Designing a minibinder for a Pedobacter nuclease A inhibitor-like protein

The target is the nuclease A inhibitor-like protein from Pedobacter.

Target sequence: MENQILPELSTRIQGLFYLSESEAPLVIEQLGALSKEQVSTKIAELNAAAPDALVTVEPDAFFEKILKSADPNDDIVIANANKFQELHSFLKSNFSGIQVTRIEDGVKVPIIITAFLPDNTCVALNTYAIES

Starting binder and first template: SRMERLYEVADEVREEMAEFVKEEEKILGVPVKLPVRGDKNDRGRSRIRARLYVDKNAPGLEEFKRRQEVLEKRLEEETKKEGIKLVVIVRLL

Predicted structure:
Amino acid sequence: MENQILPELSTRIQGLFYLSESEAPLVIEQLGALSKEQVSTKIAELNAAAPDALVTVEPDAFFEKILKSADPNDDIVIANANKFQELHSFLKSNFSGIQVTRIEDGVKVPIIITAFLPDNTCVALNTYAIES
Amino acid sequence: SRMERLYEVADEVREEMAEFVKEEEKILGVPVKLPVRGDKNDRGRSRIRARLYVDKNAPGLEEFKRRQEVLEKRLEEETKKEGIKLVVIVRLL
């Protein structure tokens, strides 16, 4: 079961896009063994970001907003939002310590969703928003 | 209210882009889907999001994109006066 978590995660993010002023894919990155307290510091390091530019977002609110902001008359965007709901459920069922971090220091806003595998490996889903 | 004005401008954008799409469907020979929505981004800025769905195999897509960009630039001038960000994405299906 655990041997299939990352392949299944990869399958679930194929074709998924984060919609803002752009359409950004999600990219998996393994961050290695971390404690929960180290996640934000690691994110800042990897993105060469000032710590005060990092903003954490409650995961349930983040994923709910994707669905709420989807135009009900756009079936492509609605299908994408539903896939984000399925991704959120998958993360809650197979990972722990889900954290959503935005880096708000410019027009491009990196968005990093981190969670822990049962072996305490931290995995990141990297995407971004464009907000000009 | 500001939200009522956003929806009014979104309706105007939808109407102008619908006229554009009507003419483009004649040229391309395929349907073009055009959902348009006004809302706010995560930092509270008003925006109008317009998406154009076009068959990737349609003839004349380069010219379509050029004409779309001209319209987009003109509409941006109008929405900017209202403090609204116009976002247009062409998606090939």

All structures here are predicted, and every binding outcome is computed from them rather than measured.

Trial 1. Judged against the template, the K85P variant's predicted hold on the target is far looser. The binder's loop residue Lys85 lies against target Glu21 and hydrogen-bonds to Ser132. Proline cannot donate that bond, but the variant has no reliable placement on the target, so the cause of so large a drop is unclear.

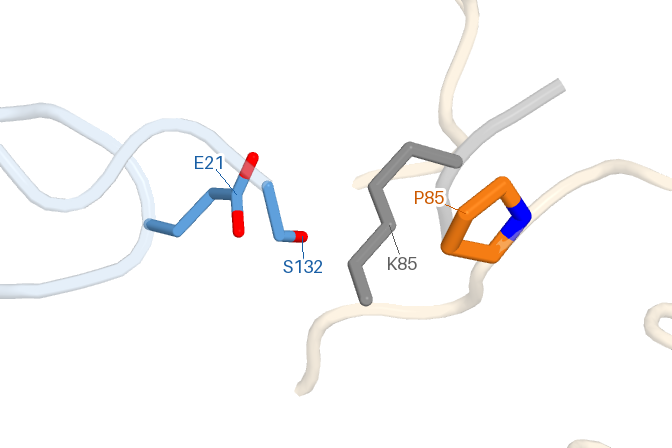
K85P beside target Glu21 and Ser132, with the old side chain gray, the new one orange and target residues blue. Only one of the repeated predictions is pictured each time, with dashes for its possible hydrogen bonds; the description keeps to bonds found in a majority of the models.

Trial 2. Following Y53F and V87N, predicted binding is greatly reduced. On the binder's second strand, Phe53 still touches target Asp74 and Ile76 but lacks the hydroxyl with which tyrosine bonds to Asp74. On the third strand, Asn87 keeps valine's contact with target Glu21 and adds a backbone hydrogen bond. The missing hydroxyl is a plausible cause, though the edits are not tested separately.

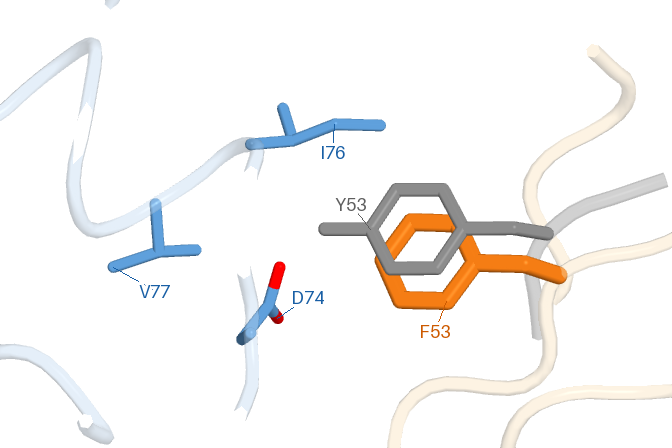
Y53F with target Asp74, Ile76 and Val77.

Trial 3. Together, N41F and R49S are predicted to strongly disfavor binding. Asn41, on the binder's first strand, grazes target Lys65 and Glu131, while Arg49, on the second, bonds to the Ser69 backbone. Neither replacement makes lasting contact. The binder's loop also loses hydrogen bonds from Asp42 to target Tyr18 and from Arg43 to the Gly106 backbone, suggesting a disturbance beyond the edited sites.

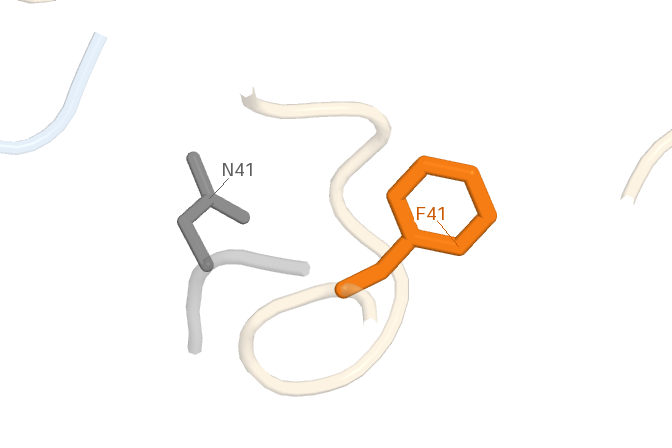
N41F, with the old binder laid onto the new pose and no target residue near enough to draw.

Trial 4. What is modeled here is K85M, and it appears to impair binding. Methionine preserves lysine's contact with target Glu21 but has no charged amine, and the hydrogen bond to Ser132 disappears. So does the bond between binder Asp42 and target Tyr18. In this template, these polar losses may account for the decline.

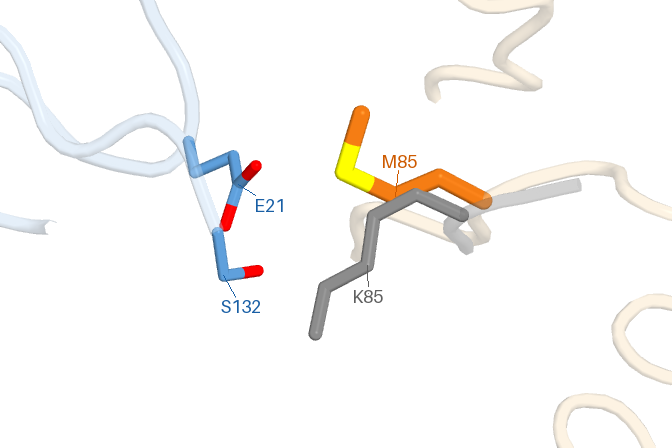
K85M with target Glu21 and Ser132.

Trial 5. The binder bearing V9I is predicted to perform like the template. Position 9 lies in the binder's first helix, where neither valine nor the slightly larger isoleucine engages the target. The template keeps valine.

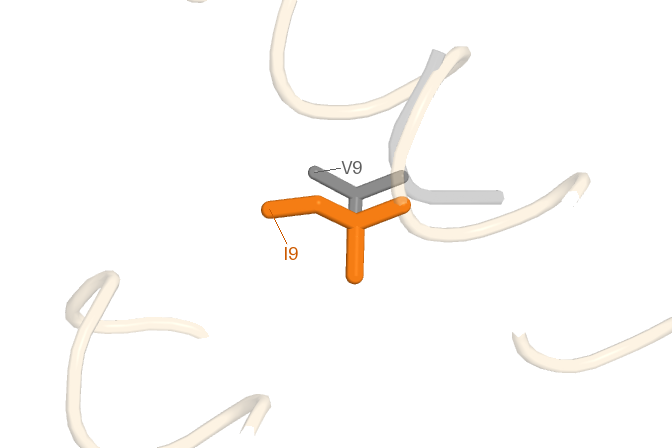
V9I, with no target residue near enough to draw.

Trial 6. With Y53K and R91E, the modeled hold on the target is far looser, and no dependable pose emerges. Lysine removes the ring that rests on target Asp74 and Ile76. Glutamate replaces the third-strand arginine that forms a salt bridge with target Glu23, and would probably repel that residue. Either edit could be responsible.

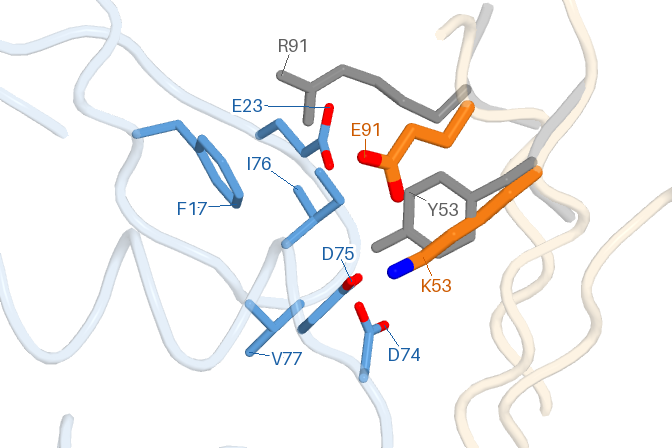
R91E and Y53K, laid onto the earlier design's pose, with target Phe17, Glu23, Asp74 and Ile76 among the residues drawn.

Trial 7. Following V36K, computed binding is sharply reduced, and the binder's position becomes uncertain. Val36, on the first strand, only brushes target Asp71, so lost contact explains little. Valine suits strands well, and a long, charged lysine may unsettle the binder's own structure, even with an acidic target residue nearby.

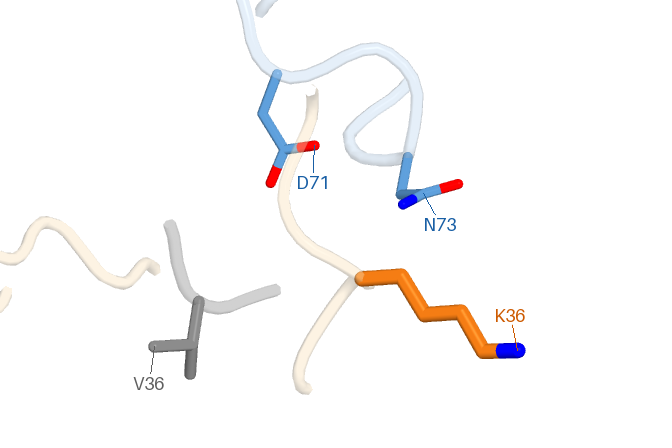
V36K, laid onto the earlier design's pose, with target Asp71 and Asn73.

Trial 8. The pairing of R37E and R51N strongly disfavors predicted binding, leaving no trustworthy pose. In the template, Arg37 bonds to the backbone of target Ala70 and lies against Asp71. Arg51, on the second strand, forms salt bridges with Glu23 and Asp74 and touches Val77. Trading these arginines for an acid and a short neutral amide probably suits this acidic surface poorly, though each edit's share is unknown.

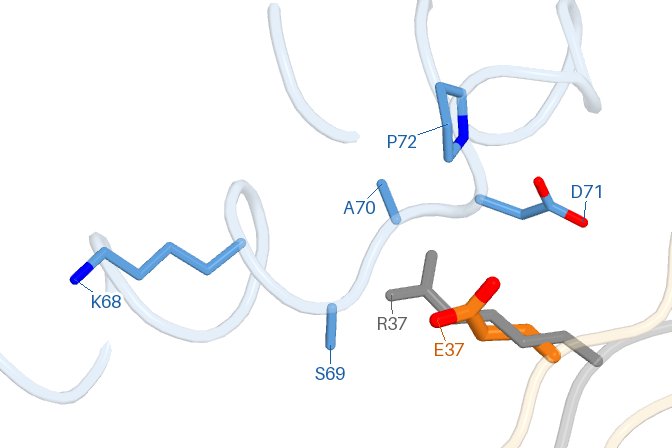
R37E beside the target stretch from Lys68 to Pro72.

Trial 9. Modeled next is N41V, which appears to impair binding severely. Valine gives up asparagine's faint contacts with target Lys65 and Glu131. As in trial 3, binder Asp42 and Arg43 lose their hydrogen bonds to target Tyr18 and Gly106. With only one edit present, this suggests that Asn41 helps shape the adjoining loop.

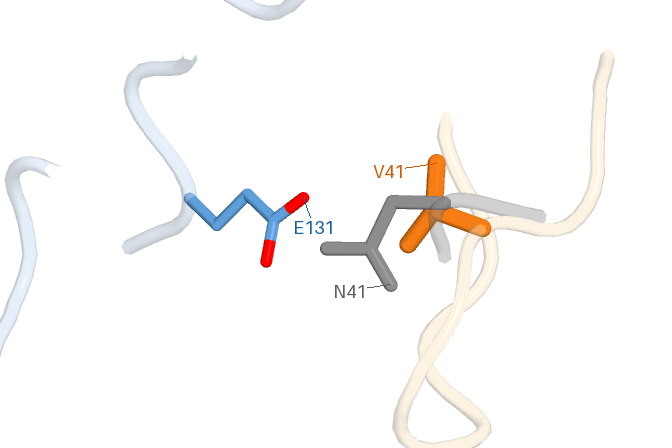
N41V with target Glu131.

Trial 10. The binder bearing N41Q and I89N is predicted to fall far short of the template. The longer Gln41 bonds to target Glu21 and leans on Glu131, while Asn89, on the third strand, retains little of isoleucine's contact with Glu23. Binder Arg49 trades its bond to the Ser69 backbone for contact with Leu19. The new contacts evidently do not compensate, but neither edit can be singled out.

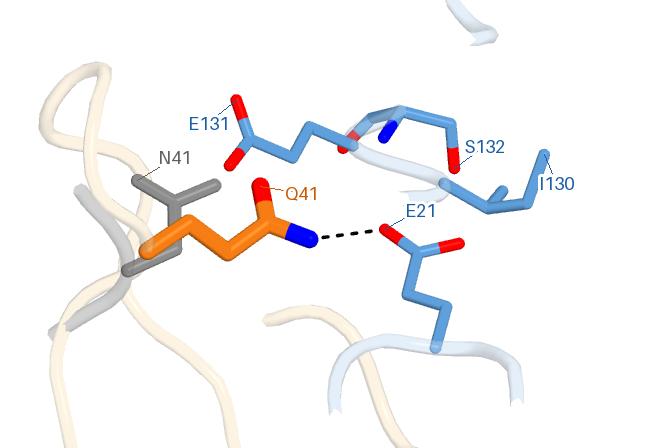
N41Q with target Glu21, Ile130, Glu131 and Ser132.

Trial 11. Judged against the template, the V87R variant's predicted hold is neither firmer nor looser. Arginine maintains contact with target Glu21 and bonds to its backbone, while binder Arg45 gains a bond to the Glu131 backbone. However, binder Lys33, Arg49 and Lys85 lose their polar links to Asp75, Ser69 and Ser132, respectively. Gains and losses seem to cancel, and Val87 stays.

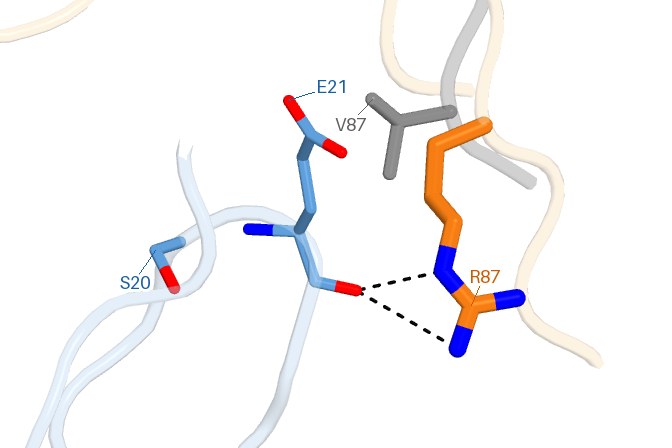
V87R with target Ser20 and Glu21.

Trial 12. Following L93I, computed binding is essentially unaltered. The binder's last residue, on the third strand, skims target Ile76 as either leucine or isoleucine. Moving the branch point of this hydrophobic side chain seems to matter little, and the template is unchanged.

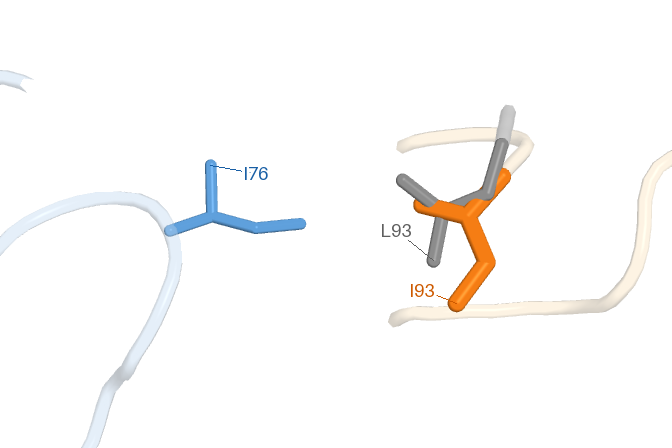
L93I with target Ile76.

Trial 13. P35F, on the binder's first strand, is predicted to favor binding. Proline touches target Asp74, whereas phenylalanine covers both Asn73 and Asp74. The broader ring probably fits this target loop more fully, enough to outweigh the lost salt bridge between binder Lys33 and target Asp75. This variant becomes the template.

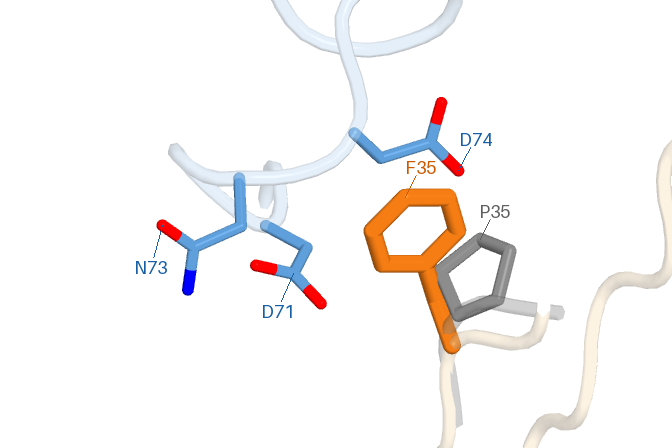
P35F with target Asp71, Asn73 and Asp74.

Trial 14. The model now tests N41L, which appears to impair binding. In the new template Asn41 rests on target Glu131, a contact leucine does not sustain. Binder Asp42 loses its bond to Tyr18 and its salt bridge and packing with Arg102. Fresh contacts from binder Arg49, Lys85 and Arg91 to Leu19, Glu21 and Phe17 do not make up the difference. Again, asparagine seems to support the neighboring loop.

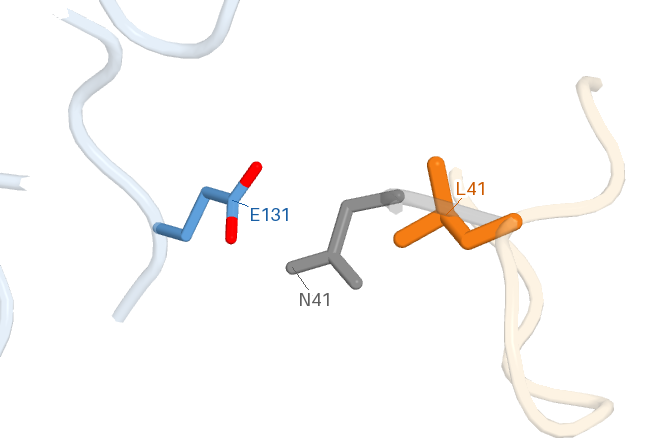
N41L with target Glu131.

Trial 15. The binder bearing E15R and R37L performs like the template in prediction. Helix position 15 stays clear of the target with either charge. Leu37 only grazes target Ser69 and Asp71, losing arginine's bonds to the Ser69 and Ala70 backbone, and binder Asp42 no longer packs against Arg102. Those bonds may be dispensable, unless E15R offsets their loss. Neither edit is kept.

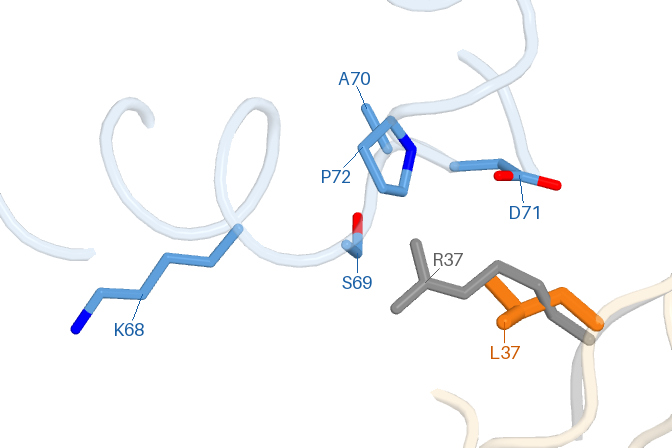
R37L beside the target stretch from Lys68 to Pro72.

Trial 16. With K33R and K85P, the predicted hold on the target is firmer. On the first strand, arginine's long reach and broad charged tip appear to restore the salt bridge with target Asp75. Pro85 sits against Ser132, giving up lysine's hydrogen bond there and its Glu21 contact. Binder Arg49 gains a bond to the Ser20 backbone and Ile89 a contact with Ser22, while Asp42 loses its bond to Tyr18. Since K85P fares badly in trial 1, its effect seems to depend on the surrounding sequence. Neither edit earns sole credit, and both are kept.

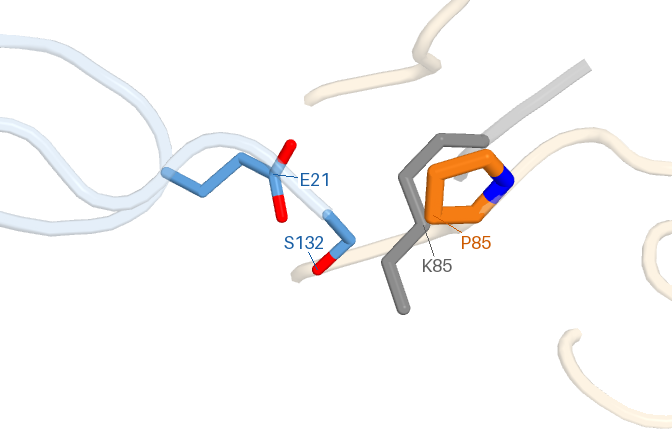
K85P with target Glu21 and Ser132.

The best design overall carries K33R, P35F and K85P, and is predicted to bind far better than the starting binder.

Final sequence: SRMERLYEVADEVREEMAEFVKEEEKILGVPVRLFVRGDKNDRGRSRIRARLYVDKNAPGLEEFKRRQEVLEKRLEEETKKEGIPLVVIVRLL

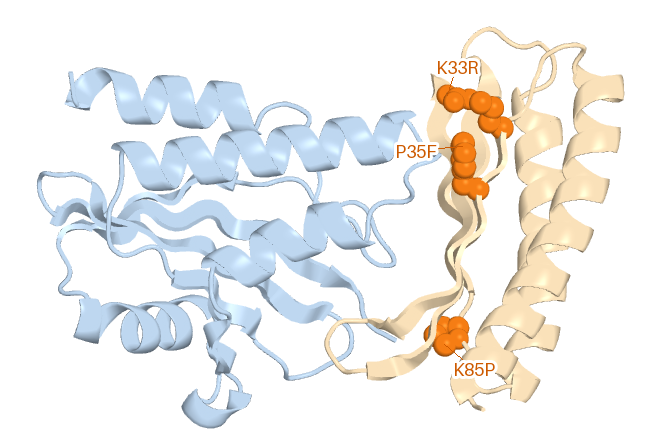
The final complex, with the target pale blue, the binder pale orange and side chains that differ from the start as orange spheres.

Against this largely acidic surface, the predictions favor binder strands that combine positive charges with aromatic rings. Arg33 pairs with target Asp75, Arg51 with Glu23 and Asp74, and Arg91 with Glu23. Phe35, the clearest single improvement, covers Asn73 and Asp74, while Tyr53 offers a hydroxyl to Asp74 and a ring to Ile76. Val87 and Ile89 supply packing along Glu21 to Glu23, although position 87 also accepts arginine.

At the binder's loop, the predictions favor keeping Asn41 ahead of Asp42, which pairs with target Lys65 and Arg102, and Arg43, which reaches Gly106 and Glu131. Proline at 85 is favored only in the company of Arg33 and Phe35. The models argue against hydrophobic residues at 41, lysine at 36 and, from paired edits only, acids at 37 or 91 and the replacement of Arg51 or Tyr53. Conservative swaps at 9 and 93 offer no predicted gain.